The target, a helix-turn-helix protein from Halomonadaceae: MKRHSLSPDEREEKLIEATRRLVAGEISEGDLLRLLRRDVLGLTQNDYARLVGISRRTLSDMEGDKGNVTLEVMNRAFRPLGLKVCLMPRQPALLEKVMEKEPDNTKE

The starting design, an 80-residue minibinder: MTREELERKLRAMMRAVIRFLKERGVNYDDDEFLVNGLEAAAGGGGLPEDELSEIDLEEMKKFSYDEIVAMLREVKAEEQ

The predicted pose of the binder on its target:
């Protein structure tokens, strides 16, 4: 019997939580992909690979943080989740400044 | 390819993606989620009817986002 899938709101909450853990260094990109595919979408590796047009072996390698994939393949794998690959500062102090929201939202 | 042929193929791909998700119990009410799934499938995804779909992302971009969403909503209603 199929499990109940998450509502759009529940899906968003899980995505936010998982992405925060990724940014905090608590999980890897592969962990994020596996968590979102399995726990958020409820899709097997075979079905997810079919959806995004990559081999199941490539997906399995990506979820295990292995393999040598192109940027295009990475973006394809994360696209159903609404994520894209981008550059992040390596220096924690710079990252904090980039993520720091300026008090510009009111122009006061 | 004519715009009519392109639209027909795009709607066929939309049906394939929606049926794929429906058969697996994945919620597809969210339009943005469906657009992301459709874009992921474009250009040769492994969906059951992928050999019948020849739409890539460049061809999809010939339609505006609003046009794609409108088509998706029509297809969603048909697939109830």
């Amino acid at each position: 019997m199929k499990r109940h899938s998450l509502s759009p709101d529940e899906r968003e909450e899980k995505l936010i939580e998982a992405t925060r853990r990724l940014v905090a260094g608590e999980i890897s990109e592969g962990d994020l992909l596996r968590l979102l595919r399995r726990d958020v979408l409820g899709l097997t590796q075979n079905d997810y690979a079919r959806l995004v047009g990559i081999s199941r072996r490539t997906l399995s390698d990506m979820e295990g943080d292995k393999g040598n994939v192109t940027l295009e393949v990475m973006n394809r794998a994360f696209r159903p989740l609404g994520l894209k690959v981008c550059l992040m500062p390596r220096q924690p102090a710079l990252l904090e400044k980039v993520m720091e929201k300026e008090p510009d939202n009111t122009k006061e | 390819m004519t715009r009519e042929e392109l639209e027909r193929k795009l709607r066929a791909m939309m049906r394939a993606v929606i049926r794929f998700l429906k058969e697996r119990g994945v919620n597809y009410d969210d339009d943005e989620f469906l657009v992301n799934g459709l874009e992921a499938a474009a250009g040769g995804g492994g969906l059951p009817e992928d050999e019948l779909s020849e739409i890539d992302l460049e061809e999809m971009k010939k339609f505006s986002y609003d046009e794609i969403v409108a088509m998706l909503r029509e297809v969603k209603a048909e697939e109830q």

The site on the target combined hydrophobic residues (Leu41, Leu43, Leu51, Val52, Pro80) with charged ones (Asp47, Arg50, Arg76, Arg79) and an N-terminal stretch carrying Ser5, Pro8 and Arg11. All structures and binding outcomes here were predicted by computer, not measured. Each design was built on, and compared with, the best so far, called the reference.

The first design was V26I+N36D. Binder Val26, in a loop, rested against target Leu41 and Leu43, while Asn36, in helix 2, met target Pro80. The result was a poorer predicted binder. Ile26 kept only Leu43 and Asp36 merely grazed Pro80, so looser packing at either spot may have been responsible.

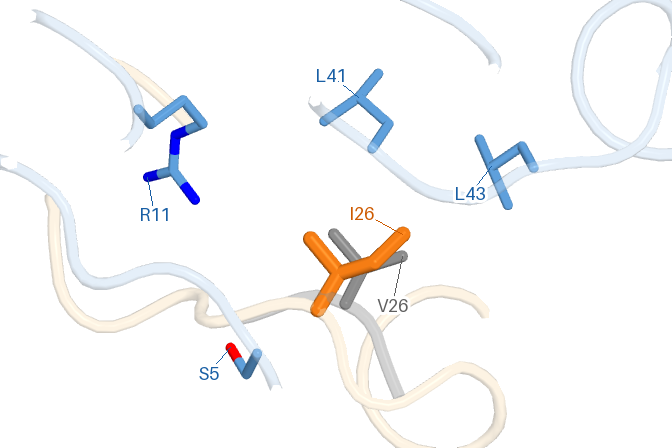
V26I beside target Leu41 and Leu43, with the old side chain gray, the new one orange and target residues blue. Only one of the repeated predictions is pictured each time, with dashes for its possible hydrogen bonds; the text counts only contacts that most of the models share.

In D30S+G37A, the binder's loop residue Asp30 had leaned on target Pro8, and Gly37 in helix 2 had brushed target Leu51. The pair was predicted to improve binding and became the reference. Ser30 kept Pro8, and Ala37 added a light touch on target Pro80. Alanine may have steadied the helix, though neither swap was tested alone.

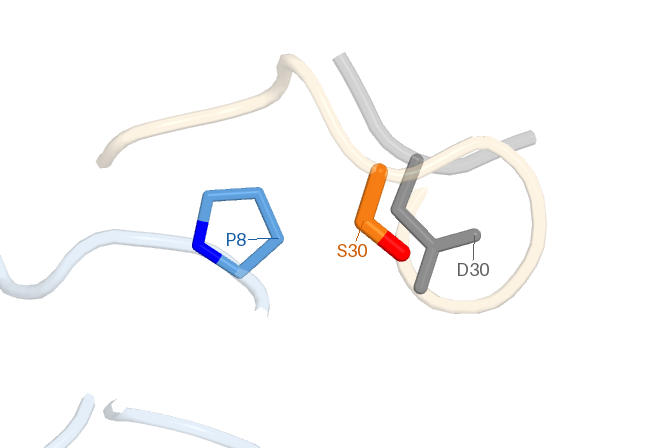
D30S next to target Pro8.

S30Q+F33N replaced binder Ser30, on target Pro8, and Phe33 in helix 2, whose ring lay against target Arg11 and Leu41. This was a far poorer predicted binder. Gln30 held Pro8, but Asn33 lost Leu41, suggesting that a small amide could not replace the ring's hydrophobic surface.

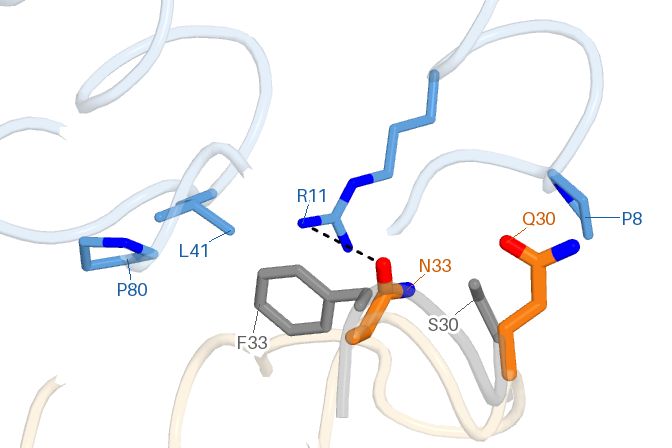
S30Q+F33N with target Pro8, Arg11, Leu41 and Pro80.

K22E+D29P changed binder Lys22, in helix 1 without a lasting target contact, and Asp29, a loop residue skimming target Pro8. The swaps were predicted to impair binding severely. Glu22 stayed unengaged and Pro29 peripheral, but binder Phe33 came off target Arg11. Proline's rigid backbone may have distorted the approach to helix 2.

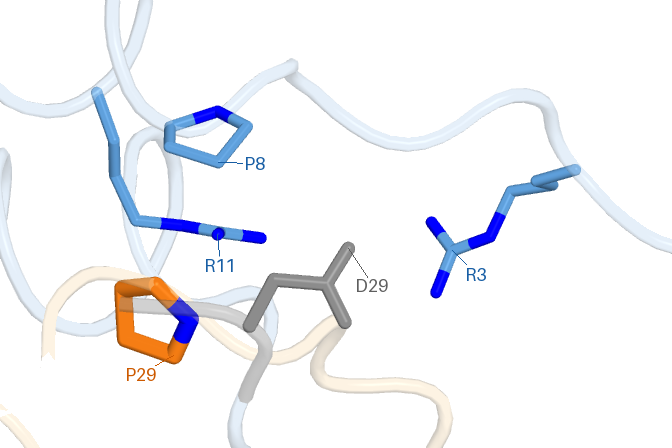
D29P near target Arg3, Pro8 and Arg11.

G25D+N36T altered binder Gly25, in a loop grazing target His4 and Ser5, and Asn36, on target Pro80. It gave a poorer predicted binder. Asp25 and Thr36 formed hydrogen bonds to the backbones of Ser5 and Pro80, respectively. However, binder Gly46 lost its backbone hydrogen bond with target Arg50, which perhaps outweighed those gains.

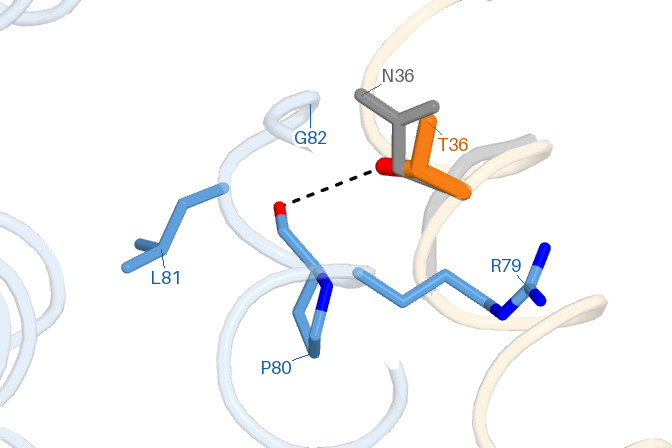
N36T alongside target Arg79, Pro80, Leu81 and Gly82.

N36W+G45I enlarged binder Asn36, on target Pro80, and loop residue Gly45, which skirted target Arg50 through Gly53. The combination was predicted to impair binding. Trp36 spread across target Pro80, Leu81 and Gly82, Ile45 made a backbone hydrogen bond with Gly53, and binder Asp50 formed a salt bridge with target Arg50. The Gly46 bond vanished again, a possible cost of the added bulk.

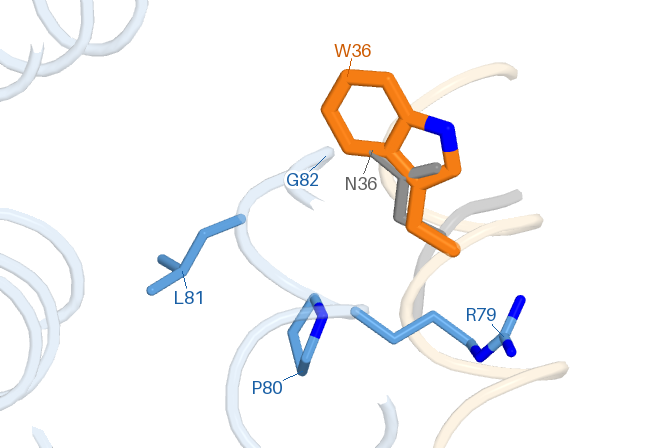
N36W with target Arg79 through Gly82.

T2S+G46Q changed binder Thr2, which had no regular target partner, and Gly46, the loop residue bonded to target Arg50. This was a better predicted binder, and both swaps were carried forward. Gln46 preserved the backbone bond, while the backbone of binder Gly43 gained a hydrogen bond to target Arg76. The benefit may have come through the loop's shape.

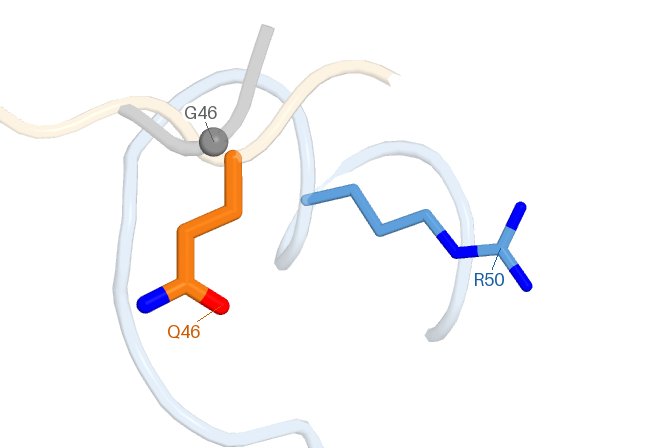
G46Q beside target Arg50.

In F20Y+N36L, binder Phe20 in helix 1 had sat against target Asp47 and Leu51, and Asn36 against target Pro80. The design was a much poorer predicted binder. It could not be placed reliably on the target, so contacts offered no explanation.

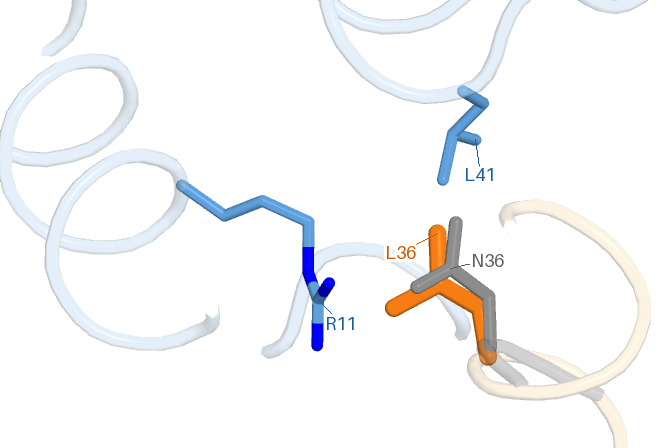
N36L with target Arg11 and Leu41, the old binder overlaid on the new pose.

F20H+G25A swapped the same binder ring, on target Asp47 and Leu51, along with Gly25, which brushed target Ser5. It was predicted to impair binding sharply. Ala25 still only brushed Ser5. His20 hydrogen-bonded to the Asp47 backbone but left Leu51, so a polar bond apparently did not repay the lost hydrophobic packing.

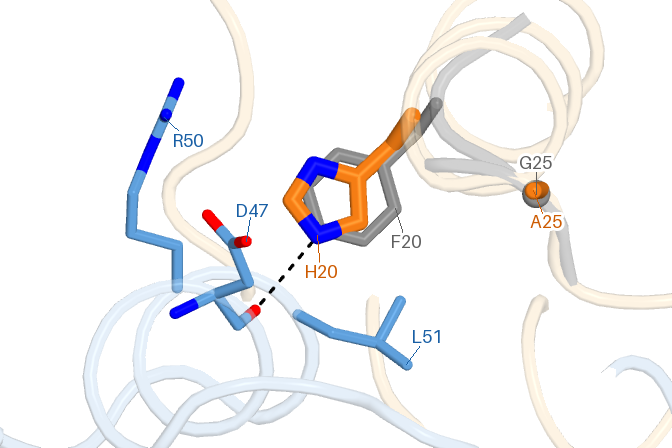
F20H+G25A with target Asp47, Arg50 and Leu51.

S30N+F33S returned to binder Ser30, on target Pro8, and Phe33, on target Arg11 and Leu41. A far poorer predicted binder resulted. Asn30 retained Pro8, whereas Ser33 lost Leu41 and hardly reached Arg11. As with Asn33, the missing ring was the likely cause.

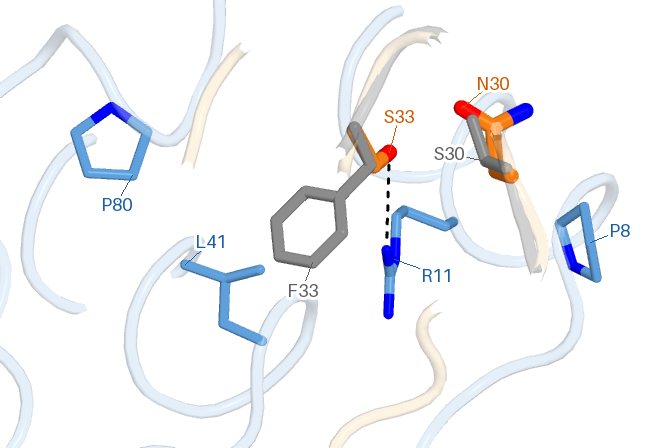
S30N+F33S among target Pro8, Arg11, Leu41 and Pro80.

R24G+G44T replaced binder Arg24 in helix 1, which lay along target Leu43 and formed a salt bridge with target Asp47, and Gly44, which skimmed target Val52 and Gly53. The swaps were predicted to impair binding greatly. Thr44 settled against Gly53, but Gly24 gave up the bridge and most packing, probably the main cost. The hydrogen bond to target Arg76 also disappeared.

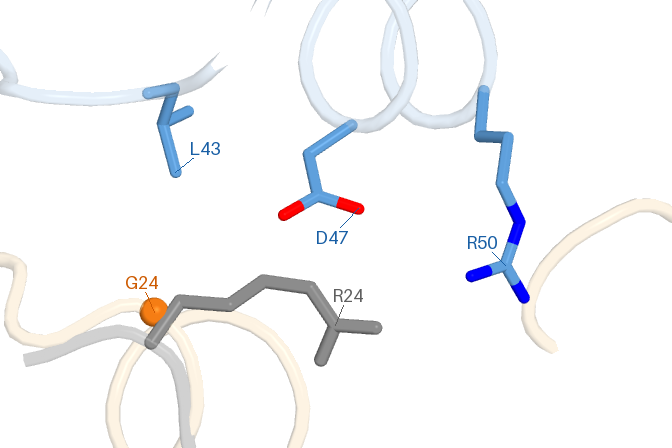
R24G with target Leu43, Asp47 and Arg50.

R24N+A40I changed binder Arg24, on target Leu43 and Asp47, and Ala40 in helix 2, nestled among target Val52, Arg79 and Pro80. This was a much poorer predicted binder, with no dependable docking position. Asparagine cannot form a salt bridge and isoleucine might have crowded the site, but both explanations remained conjecture.

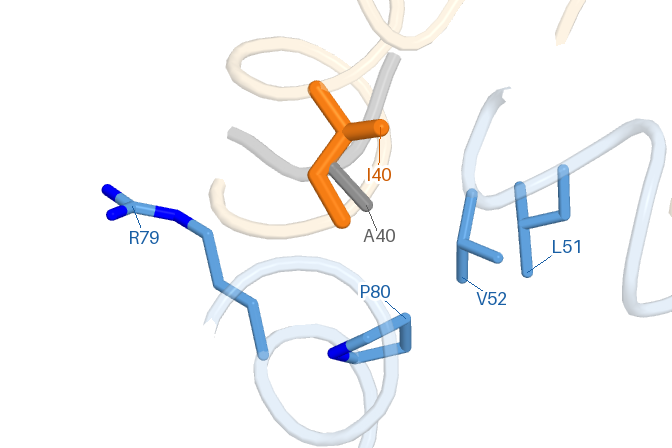
A40I amid target Leu51, Val52, Arg79 and Pro80.

F20I+F33Q exchanged two binder rings, Phe20 on target Asp47 and Leu51, and Phe33 on target Arg11 and Leu41. The exchange was predicted to impair binding heavily. The arrangement of the complex became uncertain, consistent with one or both rings acting as anchors.

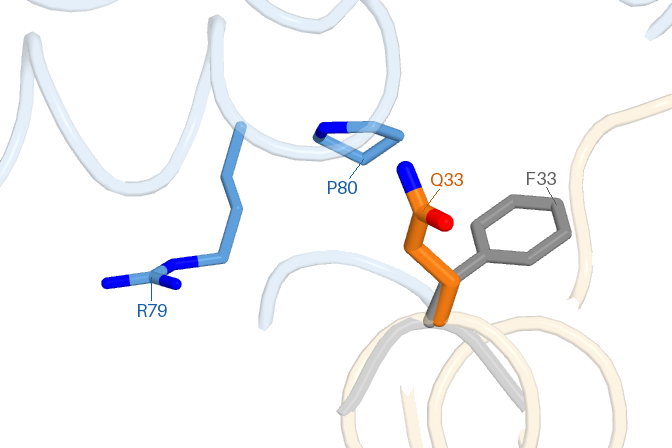
F33Q with target Arg79 and Pro80, the old binder superimposed on the new pose.

In S30Y+E39Q, binder Ser30 had touched target Pro8, and Glu39 in helix 2 had rested on target Arg79. The design was a poorer predicted binder. Both new residues kept those partners, leaving the contacts uninformative, although removing a negative charge beside an arginine may have mattered.

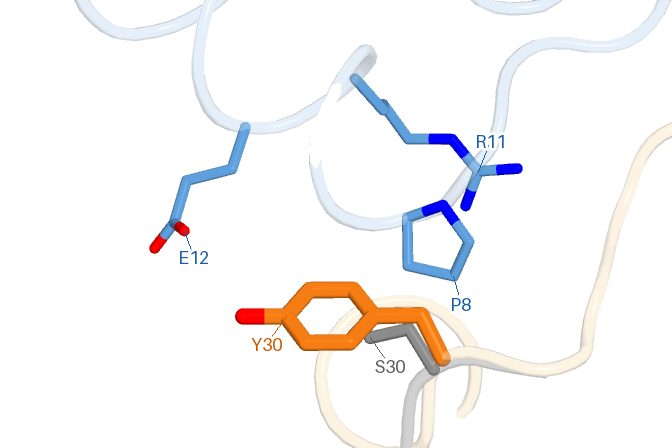
S30Y near target Pro8, Arg11 and Glu12.

R24L+Q46M replaced binder Arg24, bridged to target Asp47, and Gln46, backbone-bonded to target Arg50. It produced a far poorer predicted binder whose placement was unresolved. Leucine offers hydrophobic surface without charge, so the result hinted again that the salt bridge mattered.

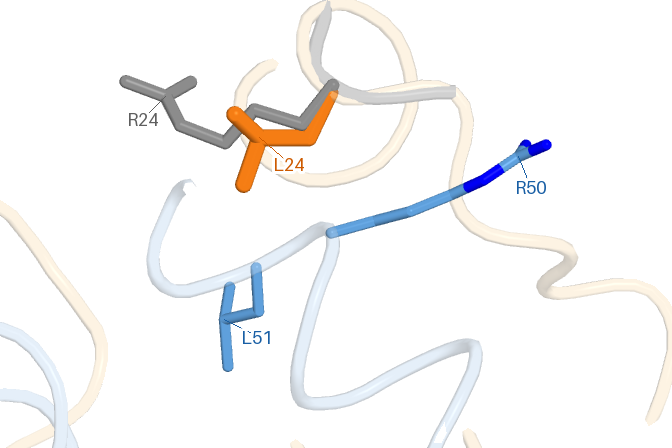
R24L with target Arg50 and Leu51, the old binder laid over the new pose.

A40M+L47W enlarged binder Ala40, among target Val52, Arg79 and Pro80, and loop residue Leu47, on target Leu51. Together they were predicted to impair binding severely. Both kept their partners and Met40 also reached target Arg76, but binder Ser30 and Phe33 parted from target Pro8 and Arg11, respectively. Bulk at one end may have levered the other away.

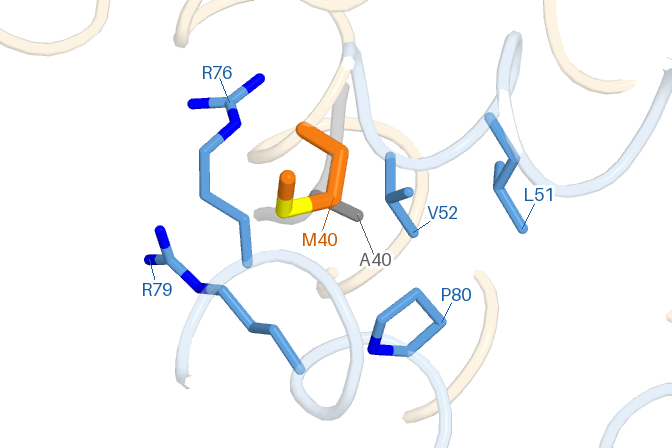
A40M with target Val52, Arg76, Arg79 and Pro80.

N36M+E39Q altered binder Asn36 and Glu39, which met target Pro80 and Arg79, respectively. The outcome was a poorer predicted binder. Met36 extended to target Gly82 and Gln39 hydrogen-bonded to Arg79, yet binder Ala40 lost Arg79 and binder Gly43 lost target Arg76. The new contacts seemed to displace more useful ones.

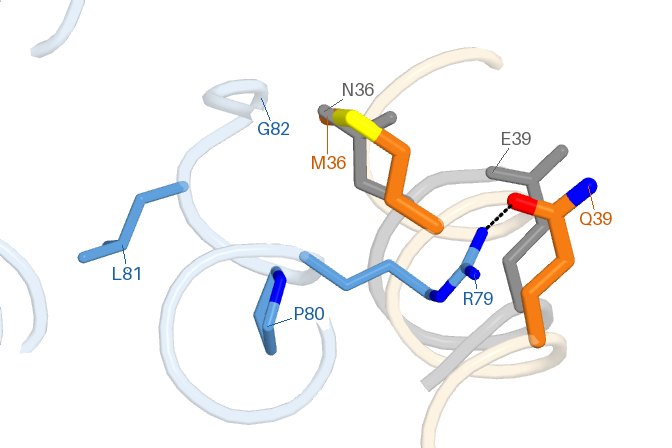
N36M+E39Q beside target Arg79 through Gly82.

L47H+L57A replaced binder Leu47, on target Leu51, and Leu57 in helix 3, which grazed target Arg79. Predicted binding was about unchanged, and the reference stayed. Neither new residue held a target contact, and binder Gln46 lost its bond to target Arg50. Fresh packing by binder Phe20, Phe33 and Asn36 may have compensated.

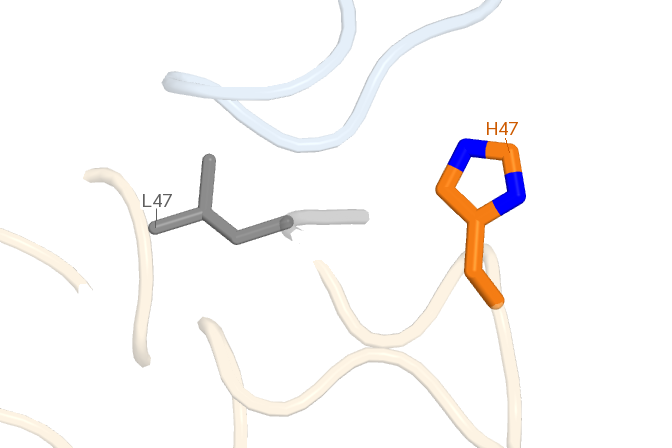
L47H with the old binder overlaid on the new pose and no target residue near enough to draw.

G25K+N27W changed binder Gly25, lightly touching target Ser5, and loop residue Asn27, which made backbone hydrogen bonds to target Ser5 and Arg11. This was a much poorer predicted binder. Lys25 found no lasting partner and Trp27 only skimmed Arg11, so losing those bonds probably loosened the loop's hold.

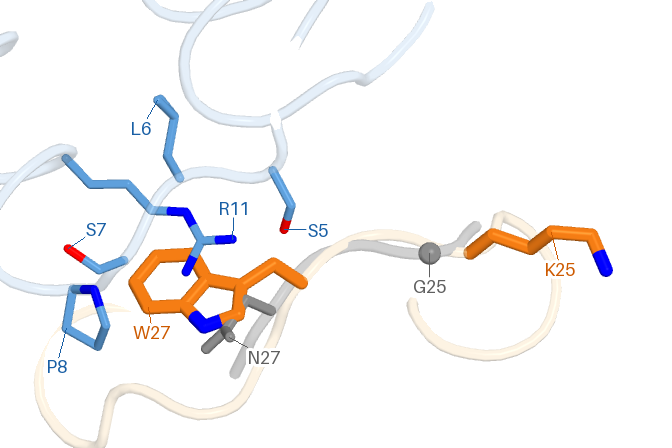
G25K+N27W near target Ser5 through Pro8 and Arg11.

The best design overall carried T2S+D30S+G37A+G46Q and was a far better predicted binder than the start, with a confidently modelled interface. Its sequence: MSREELERKLRAMMRAVIRFLKERGVNYDSDEFLVNALEAAAGGGQLPEDELSEIDLEEMKKFSYDEIVAMLREVKAEEQ

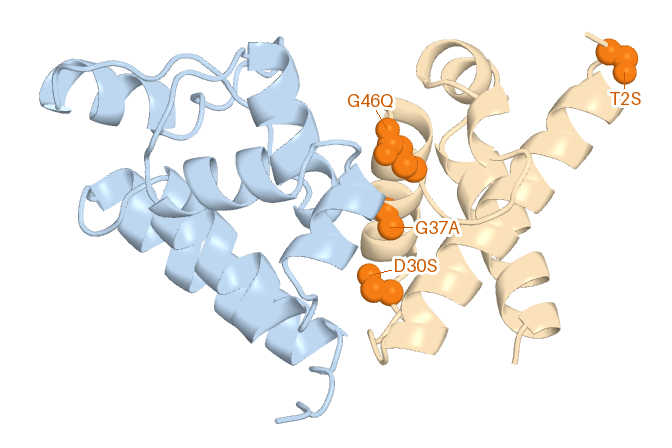
The final complex, with the target pale blue, the binder pale orange and side chains changed from the start as orange spheres.

Because swaps came in pairs, the lessons for single positions are inferences. The predictions favored phenylalanine at binder position 20, against target Asp47 and Leu51, and at 33, against target Arg11 and Leu41. They also favored arginine at binder position 24 to pair with target Asp47, and a small alanine at 40 to fit among target Val52, Arg79 and Pro80.

Around that core, they favored backbone hydrogen bonds from binder Asn27 to target Ser5 and Arg11, from binder Gly43 to target Arg76 and, less strictly, from binder Gln46 to target Arg50. The binder fared best with a small serine at 30, a helix-friendly alanine at 37, an acidic glutamate at 39 and its original asparagine at 36, while Leu47 looked replaceable. The predictions argued against trading the rings for polar side chains, removing the charge at 24, putting proline at 29, or adding bulk at 27, 36 or 40, even where that bulk made new contacts.